# A nanobody against a Nitrospinota phosphoribosyltransferase

The starting design was a 125-residue nanobody (VHH) set against a largely helical face of a phosphoribosyltransferase from Nitrospinota.

Target sequence: MFSRIMKKGNFVLSSGVKSSYTYEYGDLSDAMNEAYCEMLLKKLLVWQKQHGKFSVVVGCETEGIRIGHQLSKLMNLPFYIMPKKRLDYAQIAASPHSAETHWLIVDDIVTTGHSFIRAVDYLEVEEKPETITFACMIKRNPANLDYSAVQGDPEKEQLMVPDERMDFIDKRLVALYSEE

Starting design: EVQLVESGGGVVQPGGSLRLSCAASGFTFRSYNMYWYRQAAGIERELIASIDFLGDTYYVDSVKGRFTISRDNSENTMYLQMNSLRAEDTGLYYCAKRGFEVDEPTGKLRWYDYWGQGTLVTVSS

Folding the sequences together gives this model.
């Protein structure tokens, strides 16, 4: 799945982690995005039965916006955008809302977890929901990434999402496609 | 147990400078975001600056350009360099660690804040 948007090359990801390929989810048509959102929704509805109803959808900038907006329409939920800059997060919440107890946070691709951690960092200051679920179209397998430039460099290792925070995300992640 | 100890407060004249420190222990310092708050008399604590585990910083408008937050992960210490101090900057300055735990029986999040004792900054002419 998603081979049509795979781009081979030499890519440097956040914190210096390397990959021989990437996915360009933004290259998909709106019709394809809608179809994938319906497939992801089926998984999210199963998840919801086990973990409680979602109360709000949050789309991570940039490619998570189109996915999150479509899901919010399909689920009839409020929709917010999580900006790339951490410090613009105060502009996301129009106001705290006690009924928004289960946040569904969405991006296109999860690789190193940084976009989801920025969303969690916002929540520890402002909203403090009872439950968080993460969702994505593509979950990259860490085994398919090259950490050689990061391993053994203390400054670069400090830029990685800590294992315990990544474990929190992984246990709450609904992915349409997970790499083997 | 989480412990946060602020230091470096004192009396300074308007236009002066101070450097605050927050010594942290009881948790993996480099993995967490750190925050500076201040509290003037009769006012609730207000966030003034933050630094995430990646080193990215945030400042409220009233201190932006005058205050600089930083961290030294090897020393488990966060700093606040305060320049061009004003009378309005007078107050107790607190460092904070914020976060949550998973309540295992329910799977729900329990949000918590840890605070230091505060260090007093007085700006007077």
């Amino acid at each position: 799945m998603f081979s049509r948007i795979m781009k081979k090359g030499n890519f440097v990801l956040s914190s210096g982690v390397k990959s021989s390929y990437t996915y360009e989810y933004g290259d998909l048509s709106d019709a394809m995005n809608e179809a994938y959102c319906e497939m992801l929704l089926k998984k999210l509805l199963v998840w919801q039965k086990q973990h409680g109803k979602f109360s709000v959808v949050v789309g991570c900038e940039t490619e998570g916006i189109r996915i999150g907006h479509q899901l919010s329409k399909l689920m009839n939920l409020p929709f917010y955008i999580m900006p790339k800059k951490r410090l613009d997060y105060a502009q996301i919440a129009a106001s705290p809302h006690s009924a928004e107890t289960h946040w569904l946070i969405v991006d296109d691709i999860v690789t190193t977890g940084h976009s989801f951690i920025r969303a969690v960092d916002y929540l520890e200051v402002e909203e403090k929901p009872e439950t968080i679920t993460f969702a994505c179209m593509i979950k990259r397998n860490p085994a398919n990434l090259d950490y050689s430039a990061v391993q053994g460099d203390p400054e670069k290792e400090q830029l990685m999402v800590p294992d315990e925070r990544m474990d929190f995300i992984d246990k709450r992640l609904v992915a349409l496609y997970s790499e083997e | 147990e989480v412990q946060l100890v602020e230091s470096g407060g004192g009396v300074v004249q308007p236009g002066g400078s101070l450097r605050l420190s927050c010594a942290a222990s009881g948790f993996t310092f480099r993995s967490y975001n750190m925050y500076w708050y201040r509290q003037a008399a009769g006012i609730e604590r207000e966030l003034i600056a933050s630094i995430d585990f990646l080193g990215d910083t945030y400042y409220v408008d009233s201190v932006k350009g005058r205050f600089t937050i930083s961290r030294d992960n090897s020393e488990n210490t966060m700093y606040l360099q305060m320049n061009s101090l004003r009378a309005e900057d007078t107050g107790l300055y607190y460092c904070a660690k914020r976060g949550f735990e998973v309540d295992e029986p329910t799977g729900k999040l329990r949000w918590y804040d840890y605070w230091g004792q505060g260090t007093l900054v007085t700006v007077s002419s």

Residues are numbered sequentially along each chain, without an antibody numbering scheme. All structures and binding changes described here were computed, and none was observed in an experiment.

The binder's CDR1 hydrogen-bonded to Asp121 and Glu124 on a target helix. CDR2 covered a patch around target His114, Ile117 and Val161. CDR3 lay against target Phe168 and along the stretch from Lys128 to Ile132, where a loop runs into a strand. Each candidate was made by mutating the best design so far and was compared with it.

## CDR3 along the target's loop and strand

The first candidate carried Leu109Tyr. The leucine had packed against target Glu130, Thr131, Ile132 and Phe168, with a hydrogen bond between its backbone and that of Glu130. The candidate was predicted to bind far worse and was dropped. No reliable pose emerged, so its contacts were unknown. A rigid, bulky phenol may not have fitted the space that held the leucine.

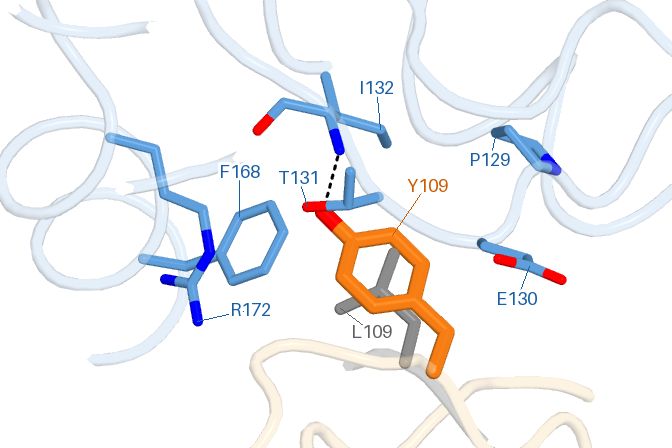
Leu109Tyr, with the old side chain in gray, the new one in orange and target residues, including Glu130, Ile132 and Phe168, in blue. Each close-up shows one of several predicted models, with close polar atoms joined by dashes; the text counts only contacts that most of the models share.

Asp113Thr replaced an aspartate that formed a salt bridge with target Lys128. Predicted binding was about the same, and the aspartate stayed. The threonine made no lasting contact, while binder Arg98 gained packing against target Val125. The salt bridge was probably worth little, as is common when water competes for both charges.

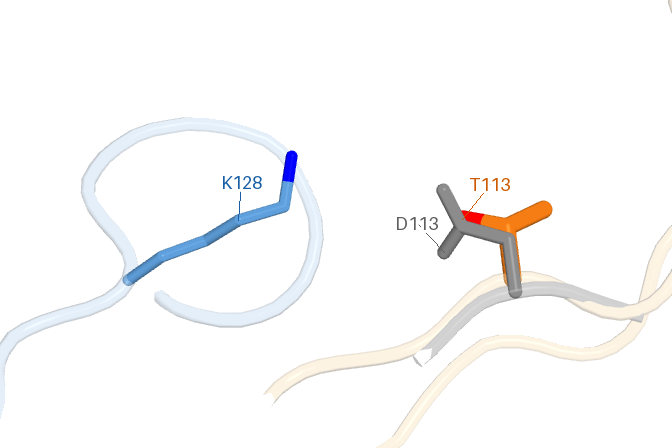
Asp113Thr beside target Lys128.

## The CDRs across the target's helices

Ser31Asp changed a CDR1 serine that rested against target Pro162. This candidate was predicted to bind about as well as the start and was not kept. The aspartate still touched Pro162, and its backbone hydrogen-bonded to target Arg165, which binder Phe53 now also contacted. Binder Tyr32 lost its hydrogen bond to target Glu164, so gains and losses may have cancelled.

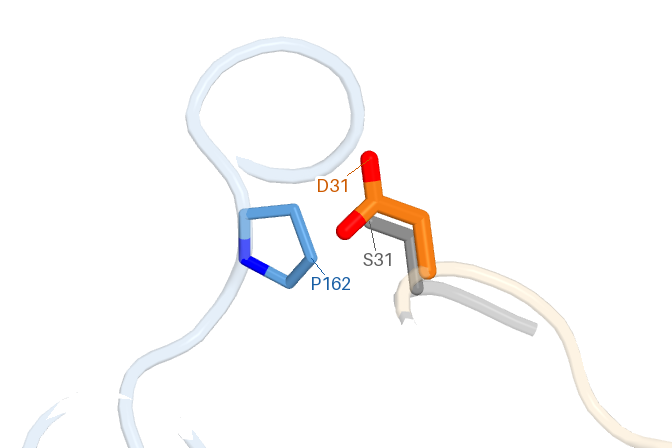
Ser31Asp beside target Pro162.

Asn33Ser/Val102Tyr altered two loops. In CDR1, Asn33 had hydrogen-bonded to target Asp121 and Glu124, and in CDR3, Val102 had touched target Phe168. The pair was predicted to bind better and became the best design so far. Ser33 kept only the bond to Asp121, while Tyr102 reached beyond Phe168 to target Lys171 and Arg172. Salt bridges appeared from binder Asp52 to target Arg118 and from binder Glu104 to Lys171. An aromatic ring can lie against the long side chains of lysine and arginine, which may have helped, but neither mutation was tested alone.

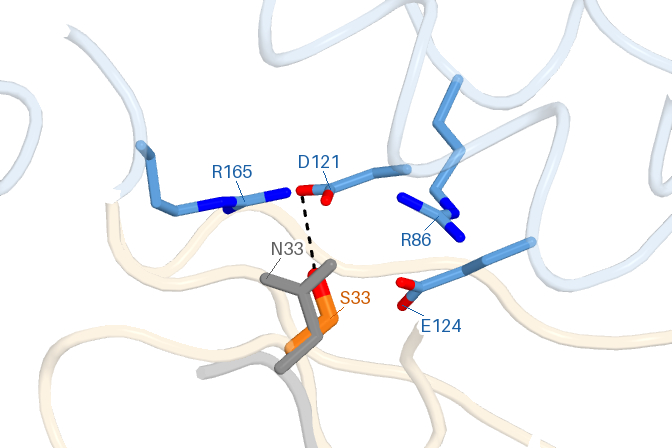
Asn33Ser among target Arg86, Asp121, Glu124 and Arg165.

In CDR2, Phe53Tyr/Leu54Met replaced a phenylalanine lying on target Ile117, Val161 and Pro162 and a leucine lying on target His114 and Leu159. The prediction was essentially unchanged, and neither mutation was carried forward. Both new residues kept those contacts, and Tyr53 added packing and a hydrogen bond to His114. Binder Arg30 lost its bond to the backbone of target Gln158. The patch seemed to tolerate side chains of similar size and character.

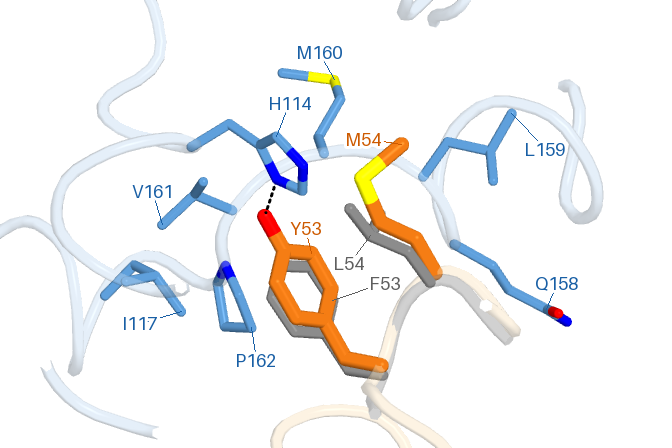
Phe53Tyr/Leu54Met with target His114, Ile117 and the stretch from Gln158 to Pro162.

Ser33Gly/Tyr35His returned to CDR1. Ser33 had hydrogen-bonded to target Asp121, while Tyr35 had bonded to target Glu124 and packed against it and Val125. The result was predicted to bind worse and was set aside. Gly33 only grazed Glu124, and His35 scarcely reached Glu124 or Val125. Binder Arg98 also lost its packing on Glu124. The smaller residues probably left the helix's carboxylates without good partners, though the cost could not be divided between them.

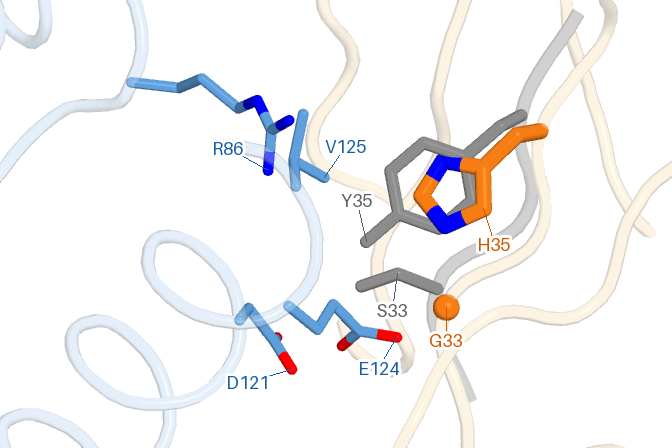
Ser33Gly/Tyr35His with target Arg86, Asp121, Glu124 and Val125.

Tyr35Asn/Trp111Tyr changed the same tyrosine together with a CDR3 tryptophan, which had packed against target Leu123, Glu124, Lys128 and Pro129 and bonded to the Pro129 backbone. This candidate was also predicted to bind worse and was dropped. Asn35 merely brushed Val125. Tyr111 held on to Lys128 and Pro129, including the backbone bond, but lost Leu123 and Glu124. Reduced coverage of the helix was a plausible cause, and either mutation could have contributed.

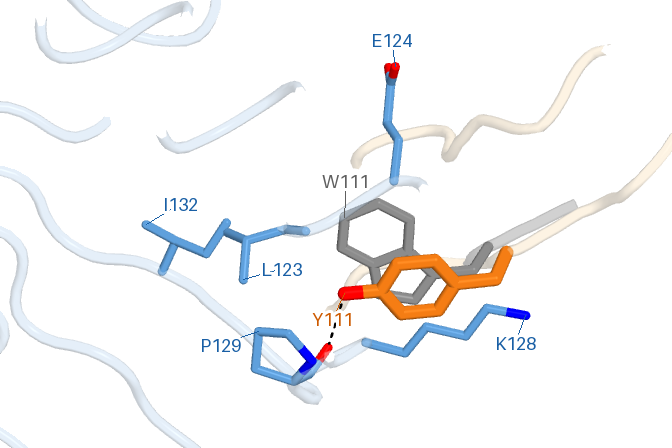
Trp111Tyr among target Leu123, Glu124, Lys128, Pro129 and Ile132.

## The CDR3 loop and the acidic patch under CDR1

Ser33Asp/Leu109His replaced the serine bonded to target Asp121 and the leucine seated between the target's strand and Phe168. Predicted binding was far worse, and the pair was discarded. The binder could not be placed with confidence. Asp33 might have been repelled by Asp121, and a polar histidine might have suited the leucine's site poorly, but these effects were not separated.

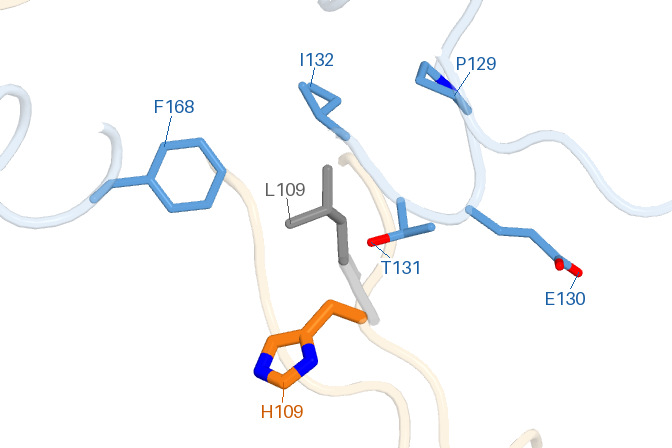
Leu109His, laid onto the earlier design's pose, with target Pro129 to Ile132 and Phe168.

Leu109Lys changed only the leucine, which had touched target Glu130 as well as Thr131, Ile132 and Phe168. The lysine candidate was predicted to bind much worse and was not kept. It too lacked a dependable pose. Despite the nearby glutamate, the site apparently called for a nonpolar side chain, perhaps because partly burying a charge costs more than a possible salt bridge returns.

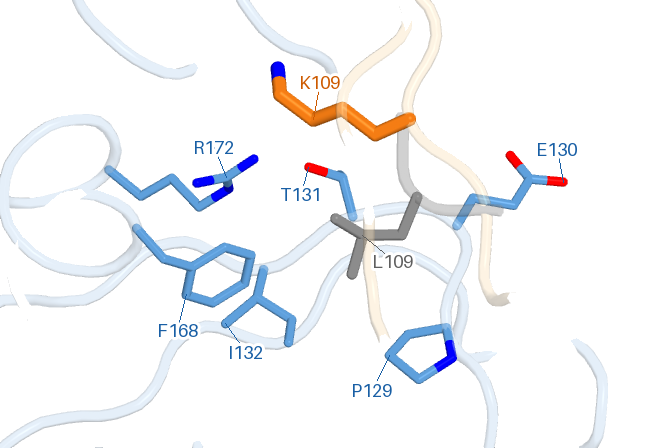
Leu109Lys with target Pro129 to Ile132, Phe168 and Arg172.

Glu104Pro replaced a CDR3 glutamate that lay against target Lys171 and formed a salt bridge with it. It was predicted to bind far worse, so the glutamate remained. The proline had no stable contact. Binder Tyr102 also lost its packing on target Phe168 and Lys171, as did binder Tyr35 on target Glu124. Proline restricts the backbone and lacks an amide hydrogen, and these wider losses suggested that a reshaped loop mattered more than the missing charge.

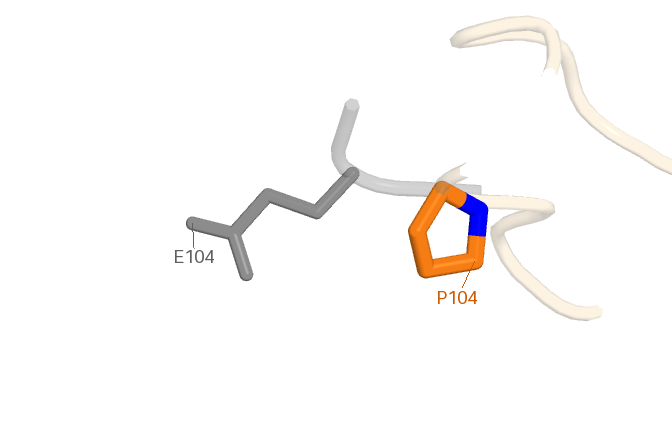
Glu104Pro, with the old binder laid onto the new pose and no target residue close enough to be drawn.

Arg110Asn changed a residue between binder Leu109 and Trp111 that had no consistent contact with the target. The candidate was predicted to bind better and took over as the best design so far. The asparagine had no consistent contact either, so the contacts did not explain the gain.

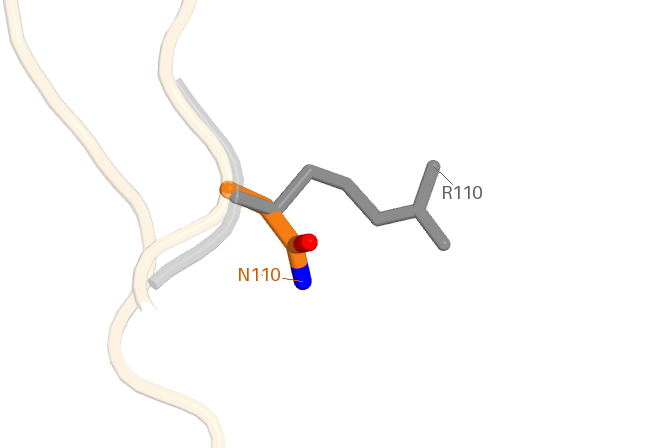
Arg110Asn, with no target residue near enough to be shown.

Next came Tyr35Lys/Trp111Gln. In the current design, Tyr35 hydrogen-bonded to target Arg86, Glu124 and the Asp121 backbone, and packed against Glu124 and Val125. Trp111 covered target Leu123, Glu124, Lys128 and Pro129 and bonded to the loop's backbone. Binding was predicted to be far worse, and both aromatics were retained. No trustworthy pose was obtained. As with the earlier change to this pair, losing broad ring surfaces was a likely cause, for which flexible polar chains would offer little compensation.

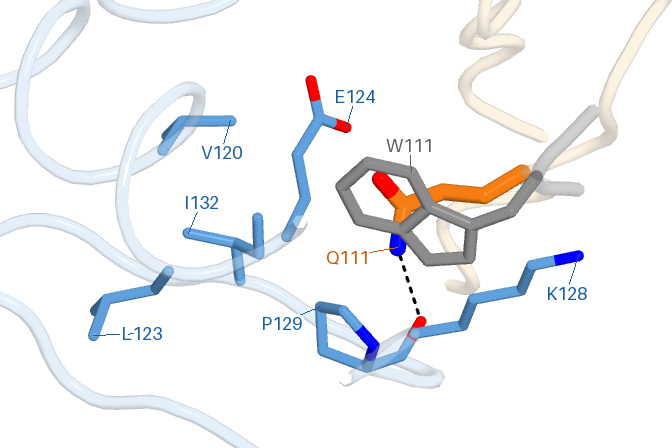
Trp111Gln among target Val120, Leu123, Glu124, Lys128, Pro129 and Ile132.

## CDR2 and CDR3 beside the target's basic residues

Phe53Trp/Tyr102Val enlarged the ring resting on target Ile117 and Val161 and restored valine where tyrosine had touched target Phe168, Lys171 and Arg172. The combination was predicted to bind worse and was left behind. Trp53 spread onto target His114, Leu159, Met160 and Pro162 and hydrogen-bonded to Asp121. Val102 kept Phe168 and Arg172, but both it and binder Glu104 were out of contact with Lys171. That loss may have outweighed the added packing, or the tryptophan may have carried its own cost.

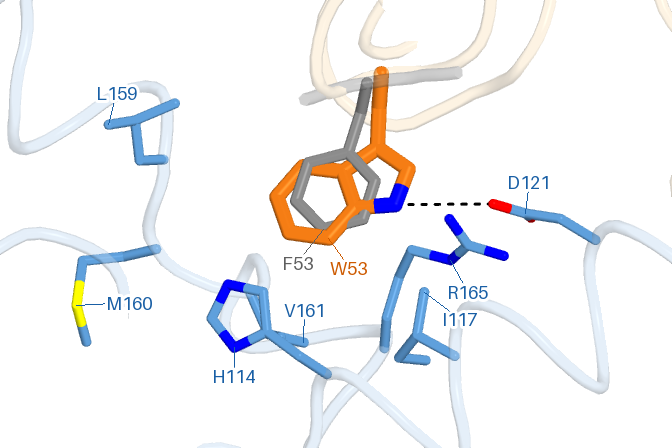
Phe53Trp with target His114, Ile117, Asp121, Leu159 to Val161 and Arg165.

Asp52Tyr/Tyr102Val paired the same reversion with replacement of the aspartate bridged to target Arg118. Again the candidate was predicted to bind worse and was not adopted. Tyr52 traded the salt bridge for packing on target Arg86 and Asp121, and binder positions 102 and 104 once more lost target Lys171. The shared pattern pointed toward a preference for tyrosine at 102 without isolating it.

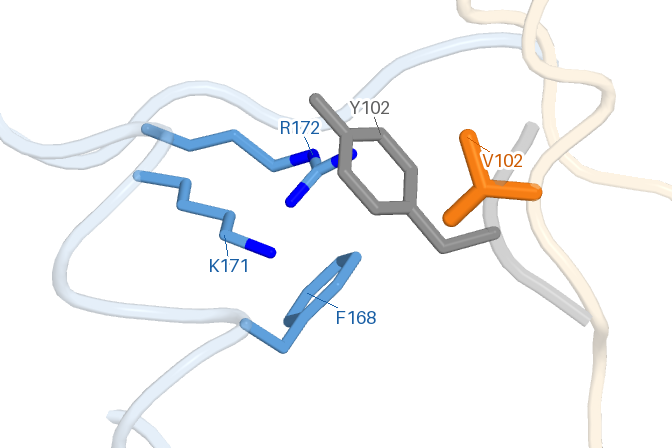
Tyr102Val beside target Phe168, Lys171 and Arg172.

Arg98Lys lay at the base of CDR3. The arginine had packed against target Glu124 and Val125, bonded to the Val125 backbone and sat near the like charge of target Lys128. With lysine, the design was predicted to bind better, making it the best design so far. Lys98 kept the packing, lost the hydrogen bond and remained near Lys128, while binder Ser50 lost its bond to target Arg86. The slimmer side chain may have fitted more easily, but the contacts gave no clear explanation.

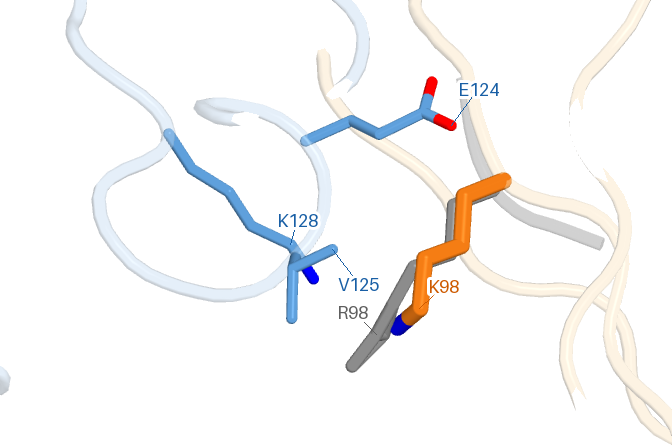
Arg98Lys beside target Glu124, Val125 and Lys128.

Asp56Asn/Glu104Gly replaced acidic residues that formed salt bridges with target Arg118 and Lys171, respectively. Predicted binding hardly moved, and the mutations were not carried forward. Neither new residue held a contact, and binder Asp52 also lost its bridge to Arg118. These charge pairs therefore seemed dispensable, which supported the idea that proline at 104 had acted through the backbone.

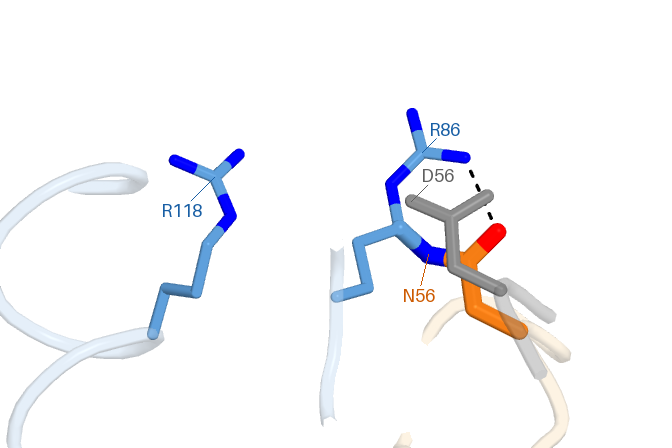
Asp56Asn near target Arg86 and Arg118.

Asp52Glu/Leu109Glu lengthened the acid paired with target Arg118 and put a charge in place of the leucine on target Glu130, Thr131, Ile132 and Phe168. The candidate was predicted to bind far worse and was rejected. Glu52 kept its salt bridge. Glu109 retained the backbone bond and gained a bridge to target Arg172, but lost Ile132 and Phe168. Binder Leu47 and Tyr58 also came away from target Tyr89. Lost nonpolar packing at 109 would fit the other mutations there, although Glu52 may have contributed.

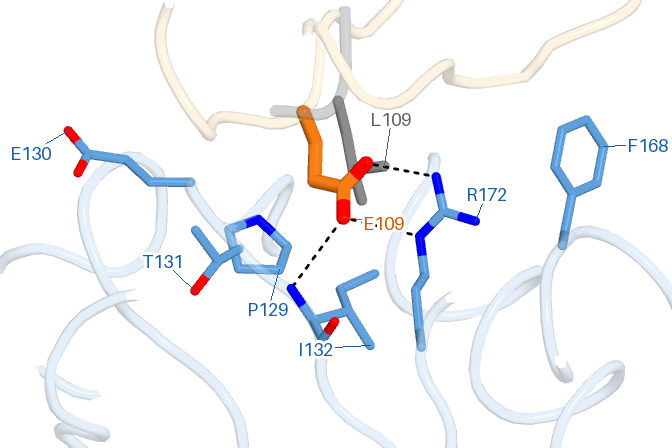
Leu109Glu with target Pro129 to Ile132, Phe168 and Arg172.

## The whole interface

The best design overall carried Asn33Ser/Arg98Lys/Val102Tyr/Arg110Asn. It was predicted to bind far better than the start, and its interface was modelled with confidence.

Final design: EVQLVESGGGVVQPGGSLRLSCAASGFTFRSYSMYWYRQAAGIERELIASIDFLGDTYYVDSVKGRFTISRDNSENTMYLQMNSLRAEDTGLYYCAKKGFEYDEPTGKLNWYDYWGQGTLVTVSS

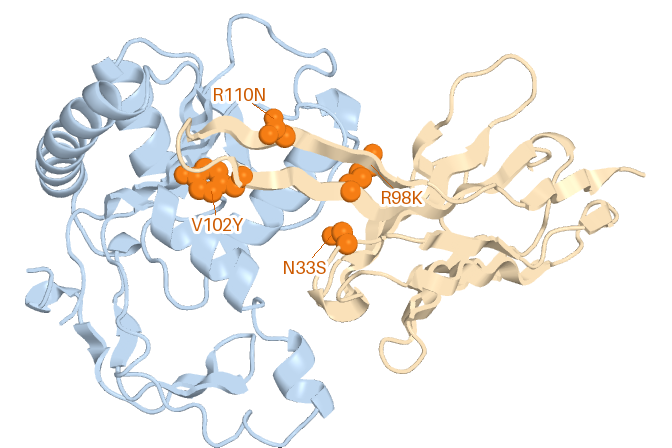
The final complex, with the target in pale blue, the binder in pale orange and the side chains that differ from the start as orange spheres.

The predictions most clearly favored leucine at binder position 109, giving an aliphatic contact with target Ile132 and Phe168. On the evidence of paired mutations, they also favored large aromatics: Tyr35 on target Glu124 and Val125, Trp111 against target Glu124, Lys128 and Pro129, and Tyr102 by target Phe168 and Arg172. The preferred designs had a small hydrogen-bonding serine at 33 facing target Asp121. Lysine at 98 and asparagine at 110 each outperformed arginine, for reasons the contacts left open.

Binder positions 53 and 54 accepted a similar aromatic and nonpolar pair, and the salt bridges from 56, 104 and 113 could be given up with little predicted change. The predictions argued against aromatic or charged residues at 109, proline at 104, and combinations that shrank or removed the rings at 35, 102 and 111. Overall, they favored preserving close packing and the shape of CDR3 over adding charge pairs.